The part of the target that this nanobody covers is mostly helical, with a few loops at its edge. It is rich in alanine and other small greasy residues, with charged side chains scattered among them. The target is an XRE family transcriptional regulator from Curtobacterium, and the sequence shown may be only one of its domains. Nothing here was measured: the structures are computed, and each effect was judged by comparing a structure prediction model's interface scores. Residues are numbered straight along each chain, not by an antibody scheme.

Target sequence: MTADALDVRAELRALIERRSATLEVIAQTTGISESTLSAYLYGPGTEHQGLTALGTGLTPDESQRLAVLAAMLAAAPSVPDDDRVRGILEALTQASGLTVANIASLTGIAESDLDAFTNDPTGVSAAVKYSIATRTSFLVNAVNLATPRH

Starting nanobody: QVQLQESGGGLVQAGGSLRVSCAASGRLGLNVVDAWFRQAPGKEREFLAAMQYNGGKVYGDSVRGRFTISRDYAKNSVDLQLDGLRPEDTAVYYCAAFYPRGGSSSRFQPDYWGQGTQVTVSS

The two are predicted to dock like this:
């Protein structure tokens, strides 16, 4: 059996059915009106997988935003915590140019703990990982606030 | 202002590989989600992969295990390695950059899209 394409309708319906999100929250998050979103998810002819853009009632941009949301939410429980934290450190060091020493100074986390986590998180205590995750997330927010936006 | 430009598409035999790249003309911010989609004629645009700034990678079910998303900070690009290509992978491949939504009264950020690159897989 070959793998199927992501079924955006089915994933979003499942989120709502299991009460992980409401139609209102999805609409507010995506900027798609509740009536448009309801018709997309529950309207006539929605029983088929992978409906073409001709049958969706969504603009291409709306369809793509929904697809990204569905995929990210469907995958969220499966992303390992250490990989999430490693990604934060990578963004700070690779994209923003902060050194490990800068991060240590700004967060109060020992440079050796940051190095140990980067090299092998299995040897780092949960308490240290929690401190890394929370304090480096603050730095990401600070950098993002300073970055020009439209 | 900021523009995304895909490159690396082309013609390849079934079972082959290609690497498509998405270069940004400027900085988009750390909280941007980079994504790849594809669209074959007459079909909905299909989600392939996304990469969050916090290292999370997600893949569409049809391409999991065959496609790999990665970021090249030196080139300011997000790449998609396409392995085990099949004729049904023939499509225009689009990159996009999205701001995360939720948690703020300013719910939307501009989306950035590339113009697409054609990938054709012959049998």
């Amino acid at each position: 059996m070959t793998a199927d394409a992501l079924d955006v309708r089915a994933e979003l319906r499942a989120l709502i059915e299991r009460r992980s999100a409401t139609l209102e929250v999805i609409a507010q998050t995506t900027g798609i009106s509740e009536s448009t979103l309801s018709a997309y998810l529950y309207g006539p002819g929605t029983e088929h997988q992978g409906l073409t853009a001709l049958g969706t009632g969504l603009t291409p941009d709306e369809s793509q935003r929904l697809a990204v949301l569905a995929a990210m939410l469907a995958a969220a429980p499966s992303v390992p915590d250490d990989d999430r934290v490693r990604g934060i450190l990578e963004a700070l060091t690779q994209a923003s140019g902060l050194t490990v020493a800068n991060i240590a100074s700004l967060t109060g986390i020992a440079e050796s703990d940051l190095d140990a986590f980067t090299n092998d998180p299995t040897g780092v205590s949960a308490a240290v990982k929690y401190s890394i995750a929370t304090r480096t997330s603050f730095l990401v927010n600070a950098v993002n606030l300073a970055t020009p936006r439209h | 202002q900021v523009q995304l430009q895909e490159s690396g598409g082309g013609l390849v035999q079934a079972g082959g590989s290609l690497r498509v790249s998405c270069a940004a003309s400027g900085r988009l911010g750390l909280n941007v989600v980079d994504a790849w989609f594809r669209q074959a004629p007459g079909k909905e645009r299909e989600f392939l992969a996304a990469m969050q700034y916090n290292g999370g990678k997600v893949y569409g079910d049809s391409v999991r295990g065959r496609f790999t998303i990665s970021r090249d900070y030196a080139k300011n690009s997000v790449d998609l390695q396409l392995d085990g290509l099949r004729p049904e992978d023939t499509a225009v491949y689009y990159c996009a950059a999205f701001y995360p939504r939720g948690g703020s009264s300013s719910r939307f950020q501009p989306d950035y899209w590339g113009q697409g690159t054609q990938v054709t897989v012959s049998s």

All three CDRs of the starting design met the target, and so did several framework residues. Phe37 and Trp113 packed on the target's Gln64, for example, and Tyr73 on its Glu90, Gln94 and Ala95.

The first mutant was Leu30Phe + Gln52Lys + Gly55Lys. Leu30, in CDR1, packed on the target's Val143, and its backbone hydrogen-bonded to the target's Asn144. In CDR2, Gln52 packed on the target's Met72, while Gly55 only grazed its Asp83 and Gly87. Binding was evaluated for the three substitutions together, which were predicted to hurt binding. None of the new side chains could be placed reliably. Lys52 may have put a charge against greasy Met72, but the three effects can't be separated. The template stayed as it was.

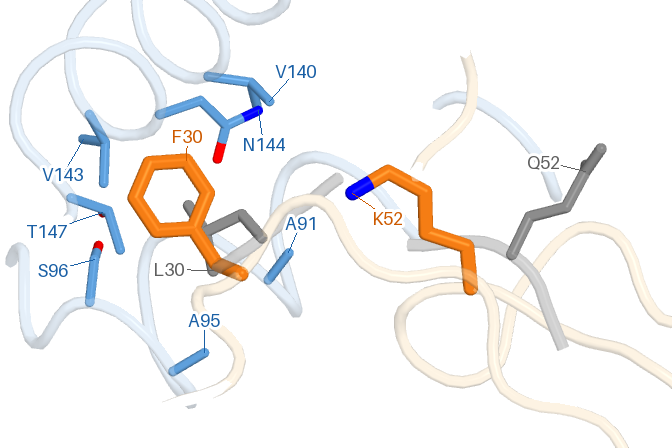
Leu30Phe and Gln52Lys laid onto the earlier design's pose, with the old side chains in gray, the new ones in orange and target residues including Val140, Val143 and Asn144 in blue. Here and below, any dashes link polar atoms that lie close in one sampled model; only those that persist from model to model count as bonds in the text.

Next came Leu30Phe + Phe108Asn. Leu30 had the contacts just described, and Phe108, in CDR3, packed on the target's Thr29. Versus the template, this mutant was probably the weaker binder. Neither new side chain settled into a dependable position. A phenylalanine ring is bulkier than leucine and may have fitted poorly at position 30, though Asn108 could equally be to blame. The template was kept.

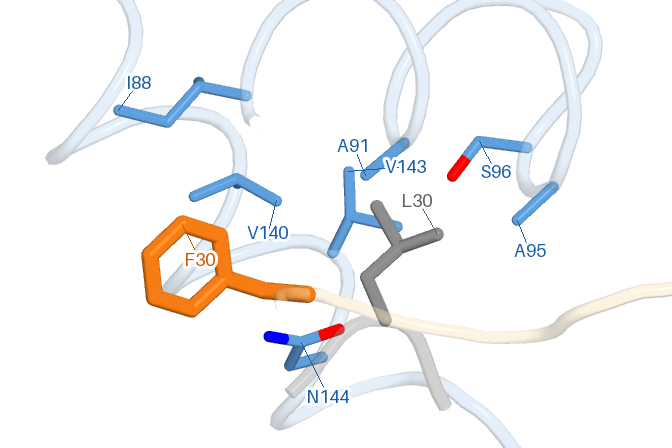
Leu30Phe beside the target's Ala91, Val140, Val143 and Asn144.

The next mutant paired Tyr53Met with Arg101Lys. Tyr53, in CDR2, packed on the target's Val140. Arg101, in CDR3, packed on the target's Thr29 but sat near its Arg65, a like charge. With both substitutions in the binder, its engagement with the target was likely to be preserved. Met53 packed on the target's Ala91 and Lys101 on its Thr30. Elsewhere, the binder's Arg27 picked up the target's Thr147, and Tyr73 picked up Ala91. The tie is plausible because methionine can still make greasy contacts and lysine keeps the positive charge. With no gain predicted, the template didn't change.

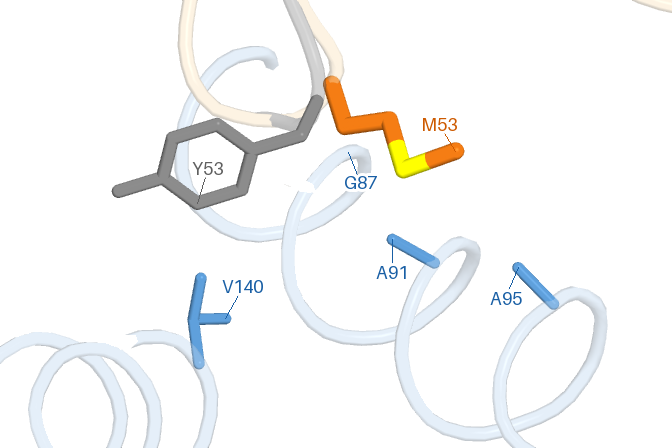
Tyr53Met beside the target's Gly87, Ala91, Ala95 and Val140.

Leu30Ser + Phe98Tyr + Gln109Asp followed. Leu30 was still on Val143 and Asn144. In CDR3, Phe98 packed on the target's Arg65 and Val68, and Gln109 brushed its Arg149. I'd flag this mutant as probably looser than the template. The model was unsure where all three new side chains went. Serine is small and polar, so it probably couldn't replace leucine's greasy contact with Val143, but the other two changes may have contributed. The template stood.

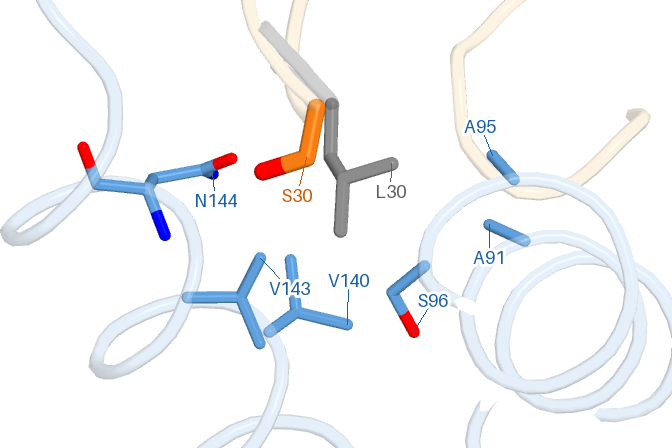
Leu30Ser laid onto the earlier design's pose, near the target's Val140, Val143 and Asn144.

Arg107Thr + Tyr112Leu changed two more CDR3 residues. Arg107 had no steady contact with the target, and Tyr112 only skimmed its His150. Once both substitutions were introduced, the predicted interaction between binder and target weakened. Neither Thr107 nor Leu112 had a trustworthy position, and with so little contact to lose, the contacts don't explain the drop. The template carried on unchanged.

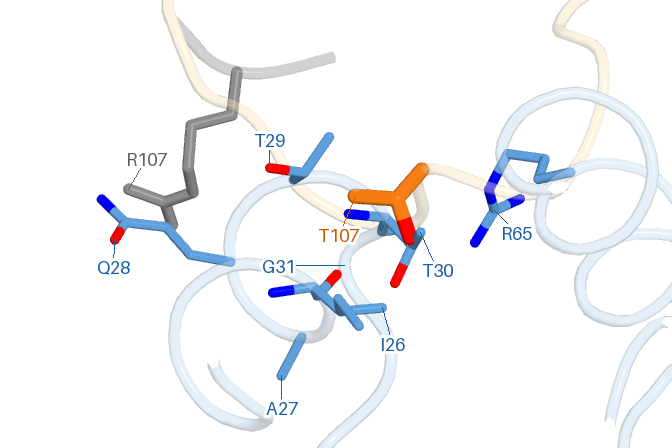
Arg107Thr laid onto the earlier design's pose, near the target's Thr29, Thr30 and Arg65.

Asn31Thr + Phe108Tyr touched CDR1 and CDR3. Asn31 packed on the target's Asn144, and Phe108 on its Thr29. Binding was evaluated for the pair, which was predicted to hurt binding. Both new side chains were poorly resolved. These are modest swaps, and the contacts offer no clear reason for the loss. The template was retained.

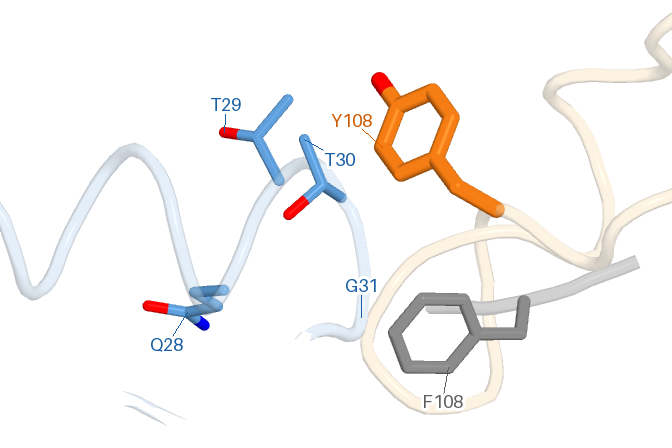
Phe108Tyr beside the target's Gln28, Thr29, Thr30 and Gly31.

Tyr53Trp + Gln109Thr returned to two earlier positions: Tyr53 on the target's Val140, and Gln109 just reaching its Arg149. Versus the template, the double mutant was probably the weaker binder. The model gave no reliable placement for Trp53 or Thr109. Tryptophan is larger than tyrosine and may have been crowded there, though Thr109 can't be ruled out. The template remained in place.

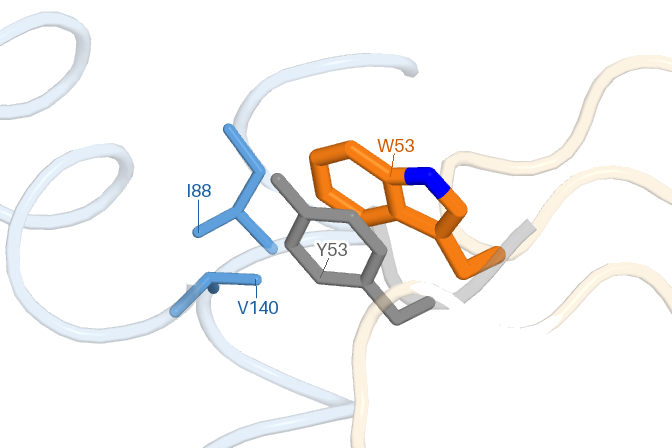
Tyr53Trp beside the target's Ile88 and Val140.

In Gly29Leu + Tyr53Arg, the CDR1 glycine had lightly touched the target's Asn144 and Thr147, and Tyr53 had packed on its Val140. With both substitutions in the binder, its engagement with the target was likely to be impaired. Both new side chains were left without a dependable position. Arg53 would have set a charge against greasy Val140, a plausible cost, but Leu29 came with it. The template was not replaced.

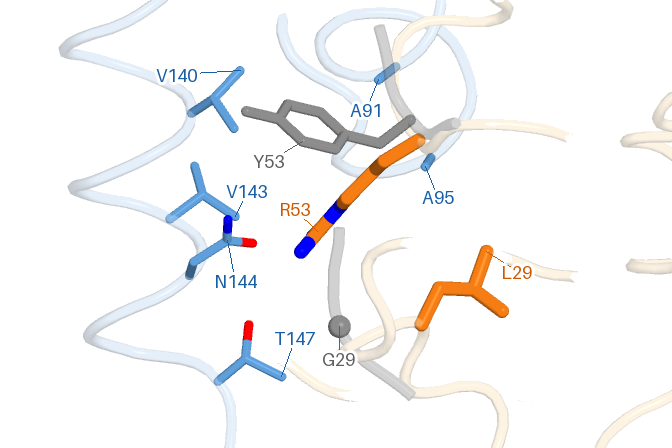
Tyr53Arg and Gly29Leu laid onto the earlier design's pose, near the target's Val140, Asn144 and Thr147.

Tyr53Phe + Val58Ile + Arg107Lys was a set of close relatives. Tyr53 packed on the target's Val140, and Val58, also in CDR2, on its Met72 and Ala75. Arg107 had no steady partner. I'd flag this one as probably looser than the template. None of the three replacements was placed with confidence. All three are conservative, and the contacts don't say which one mattered. The same template went forward.

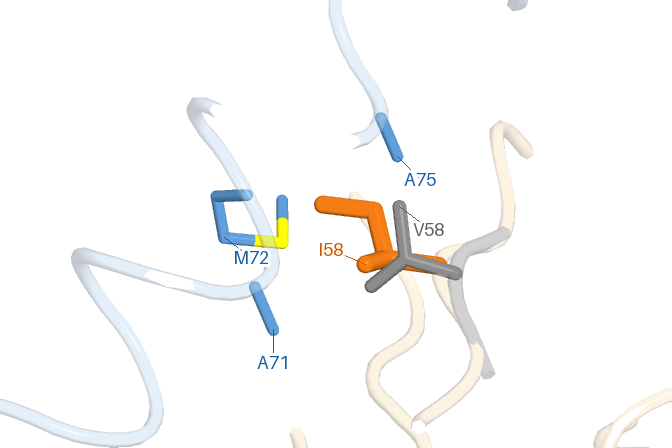
Val58Ile laid onto the earlier design's pose, near the target's Ala71, Met72 and Ala75.

Val58Tyr + Asp111Glu came next. Val58 packed on the target's Met72 and Ala75, while Asp111, in CDR3, formed a salt bridge with its Arg65. Once both substitutions were introduced, the predicted interaction strengthened. Tyr58 packed on the target's Ala71 as well as Met72 and Ala75. Glu111 kept the salt bridge to Arg65, despite lying near the target's Asp61, a like charge. Elsewhere, the binder's Val2 packed on the target's His150, Val33 packed on Met72, and the Tyr112 side chain hydrogen-bonded to the backbone of His150. Tyrosine's larger surface probably covered more of the greasy patch, though Glu111's share is unknown. This mutant became the new template.

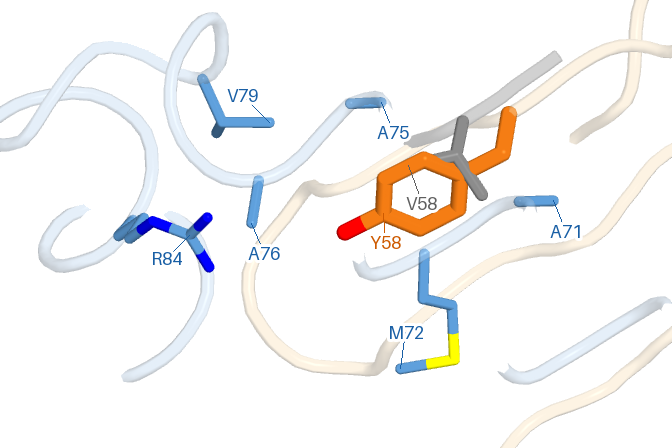
Val58Tyr beside the target's Ala71, Met72, Ala75 and Arg84.

On that template, Leu30Gln + Phe98Asp + Tyr99Asp was tried. Leu30 now packed on the target's Val140 and Val143, with its backbone still bonded to Asn144. Phe98 packed on the target's Arg65 and Val68, and Tyr99, in CDR3, on its Arg149. Binding was evaluated for the trio, which was predicted to hurt binding badly. All three new side chains lacked a reliable position. Asp98 probably gave up the greasy contact with Val68, but any of the three could have done much of the damage. The new template held.

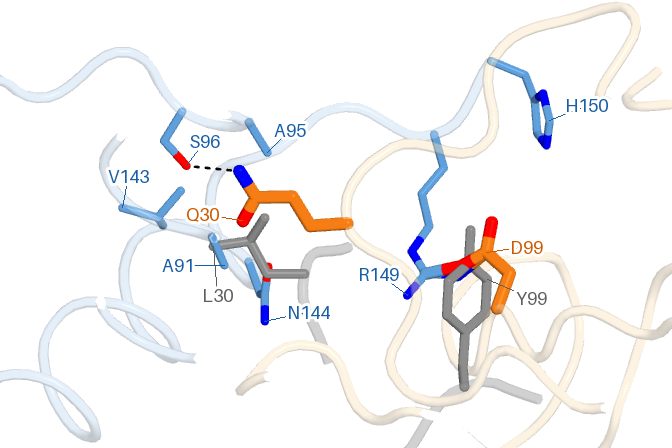
Leu30Gln and Tyr99Asp beside the target's Val143, Asn144, Arg149 and His150.

Leu30Thr + Phe98Leu + Tyr112Arg hit two of the same positions. Leu30 and Phe98 had the contacts just given, and the Tyr112 side chain hydrogen-bonded to the backbone of the target's His150. Versus the template, this mutant was probably much the weaker binder. The model couldn't settle any of the new side chains. Threonine is smaller and more polar than leucine, so it likely offered less to the two valines, though the other substitutions may matter as much. The template was unaffected.

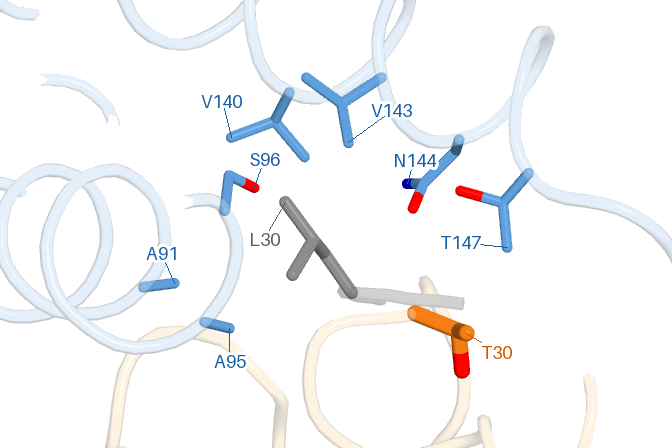
Leu30Thr laid onto the earlier design's pose, near the target's Val140, Val143 and Asn144.

Leu30Gly + Tyr58Arg + Phe108Tyr followed. Leu30 packed on the target's Val140 and Val143, and Tyr58 on its Ala71, Met72 and Ala75. Phe108 now only grazed the target's Arg65. With these substitutions in the binder, its engagement with the target was likely to be severely impaired. No new residue was confidently placed. Gly30 has no side chain to cover the valines, which probably cost something, but Arg58 and Tyr108 can't be excluded. The template stayed put.

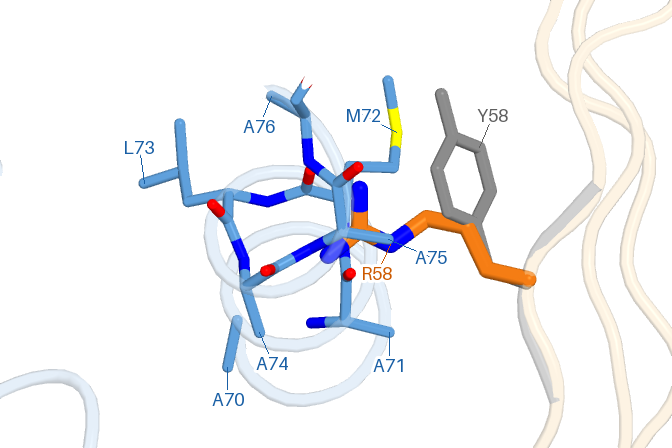
Tyr58Arg laid onto the earlier design's pose, near the target's Ala71, Met72, Ala74 and Ala75.

Gly26Tyr + Val33Phe + Arg101Gln spanned CDR1 and CDR3. Gly26 had no steady contact, Val33 packed on the target's Met72, and Arg101 barely met its Thr29. I'd flag this mutant as probably looser than the template. Again, the new side chains had no trustworthy pose. Phe33 is much larger than valine and may have been crowded against the helices, but that is only one candidate. The template was kept.

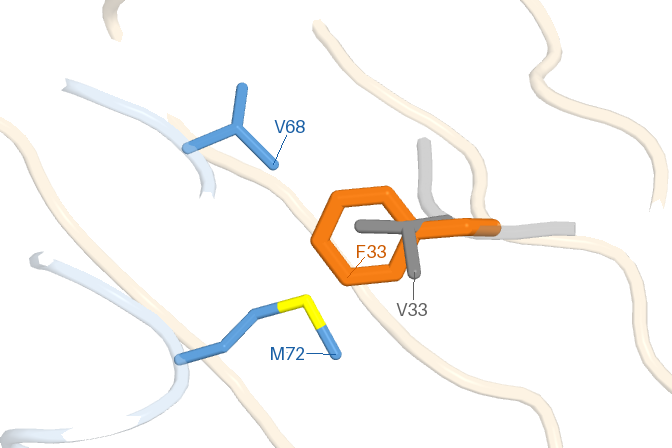
Val33Phe beside the target's Val68 and Met72.

In Asn54Glu + Tyr112Lys, CDR2's Asn54 had packed on the target's Ile88, and the Tyr112 side chain had hydrogen-bonded to the backbone of its His150. Once both substitutions were introduced, the predicted interaction weakened. Neither Glu54 nor Lys112 kept a steady contact. Val2 also came away from the target's His150, and Tyr73 from its Glu90. Glu54 may have been repelled by Glu90, a like charge, though Lys112 changed alongside it. The template went on as before.

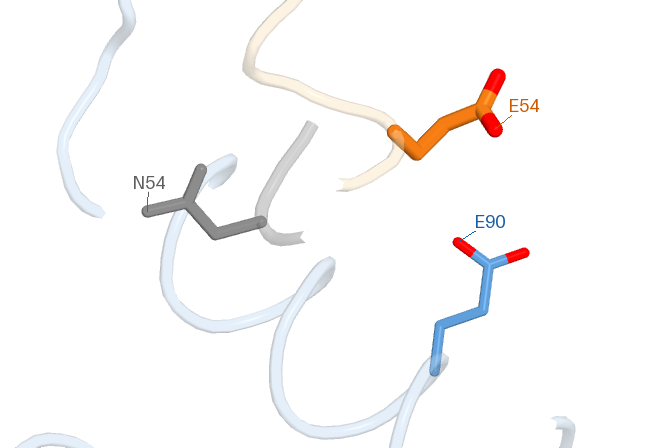
Asn54Glu near the target's Glu90, with the old binder laid onto the new pose.

Asn31Asp + Val33Arg + Phe108Tyr was next. Asn31 packed on the target's Asn144 and Val33 on its Met72, while Phe108 just touched its Arg65. Binding was evaluated for the three together, which were predicted to hurt binding badly. None of the new side chains was placed reliably. Arg33 would have brought a charge to a greasy contact, a likely penalty, but its share can't be isolated. The template survived.

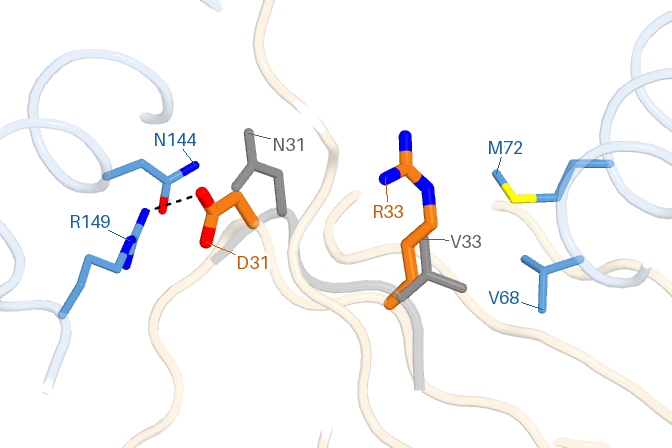
Asn31Asp and Val33Arg beside the target's Val68, Met72, Asn144 and Arg149.

Then came Gly55Ser + Tyr58Lys + Tyr112Leu. Gly55 only brushed the target's Gly87, Tyr58 packed on its Ala71, Met72 and Ala75, and the Tyr112 side chain hydrogen-bonded to the backbone of His150. Versus the template, this mutant was probably much the stronger binder. The Lys58 side chain hydrogen-bonded to the backbone of the target's Ala3 and packed on its Asp4, Ala71, Ala74 and Ala75. Ser55 grazed Val79, and Leu112 had no steady contact. The whole pose shifted. Leu30 gained the target's Ala95 and Ser96, and Val33 gained Val68, while Phe47 lost Val68, Gln52 lost Met72 and Tyr53 lost Val140. Lysine probably suits this spot because its long chain can cover the alanines while its charge sits near acidic Asp4. How much came from the other two substitutions is unknown. This mutant became the template.

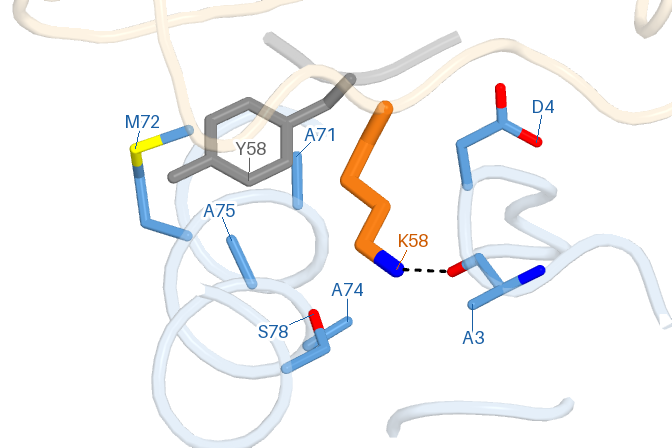
Tyr58Lys beside the target's Ala3, Asp4, Ala71, Ala74 and Ala75.

That was the end of the series, and this last mutant was the best of it, predicted to be far stronger than the starting design. It differs from the start by Gly55Ser, Val58Lys, Asp111Glu and Tyr112Leu. The model was moderately confident in its interface.

Final nanobody: QVQLQESGGGLVQAGGSLRVSCAASGRLGLNVVDAWFRQAPGKEREFLAAMQYNSGKKYGDSVRGRFTISRDYAKNSVDLQLDGLRPEDTAVYYCAAFYPRGGSSSRFQPELWGQGTQVTVSS

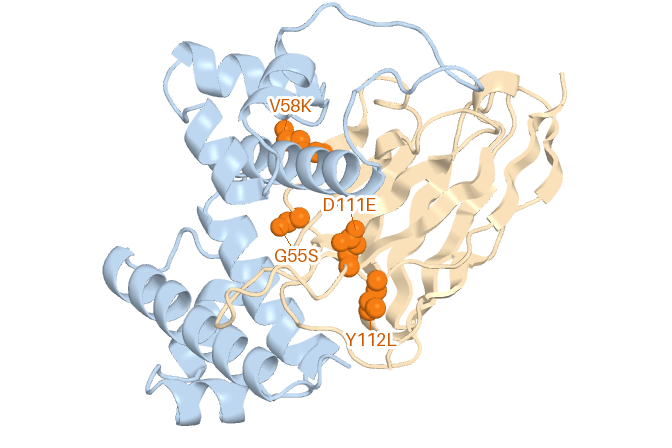
The whole final complex, with the target in pale blue, the binder in pale orange and the side chains that differ from the start as orange spheres.

What does this target want from a binder? The predictions favor a greasy core with a well-placed charge at its edge. At position 30 they favor leucine, which ended up among the target's Ala91, Leu92, Ala95, Val140 and Val143. Phe, Ser, Gln, Thr and Gly were all in losing mutants, though never alone. Val33 and Phe98 look similar: keep them greasy, and don't assume a larger or different greasy residue will do, since Phe33 and Leu98 also came with losses.

Position 58 was the most productive. Tyrosine and then lysine appeared in the two improved mutants, while isoleucine and arginine appeared in losing ones. So a positive charge alone isn't a safe rule there, and lysine is the specific choice the predictions support. Position 53 tolerated methionine, but Trp, Arg and Phe came with losses. An acid at 111 can pair with the target's Arg65, but in the final pose Glu111 sat near Asp61 without that salt bridge, so its value is uncertain. Leu112 was in both a losing mutant and the best one, so its effect seems to depend on context.

Phe37, Phe47, Tyr73 and Trp113 from the framework also line the final interface and were never varied, so I'd leave them alone. Avoid charged or strongly polar residues at 30, 33 and 98, and be wary of changing Phe108, since Asn and Tyr there both came with losses. Most of these substitutions were tested only in company, so single mutants would be the natural next check.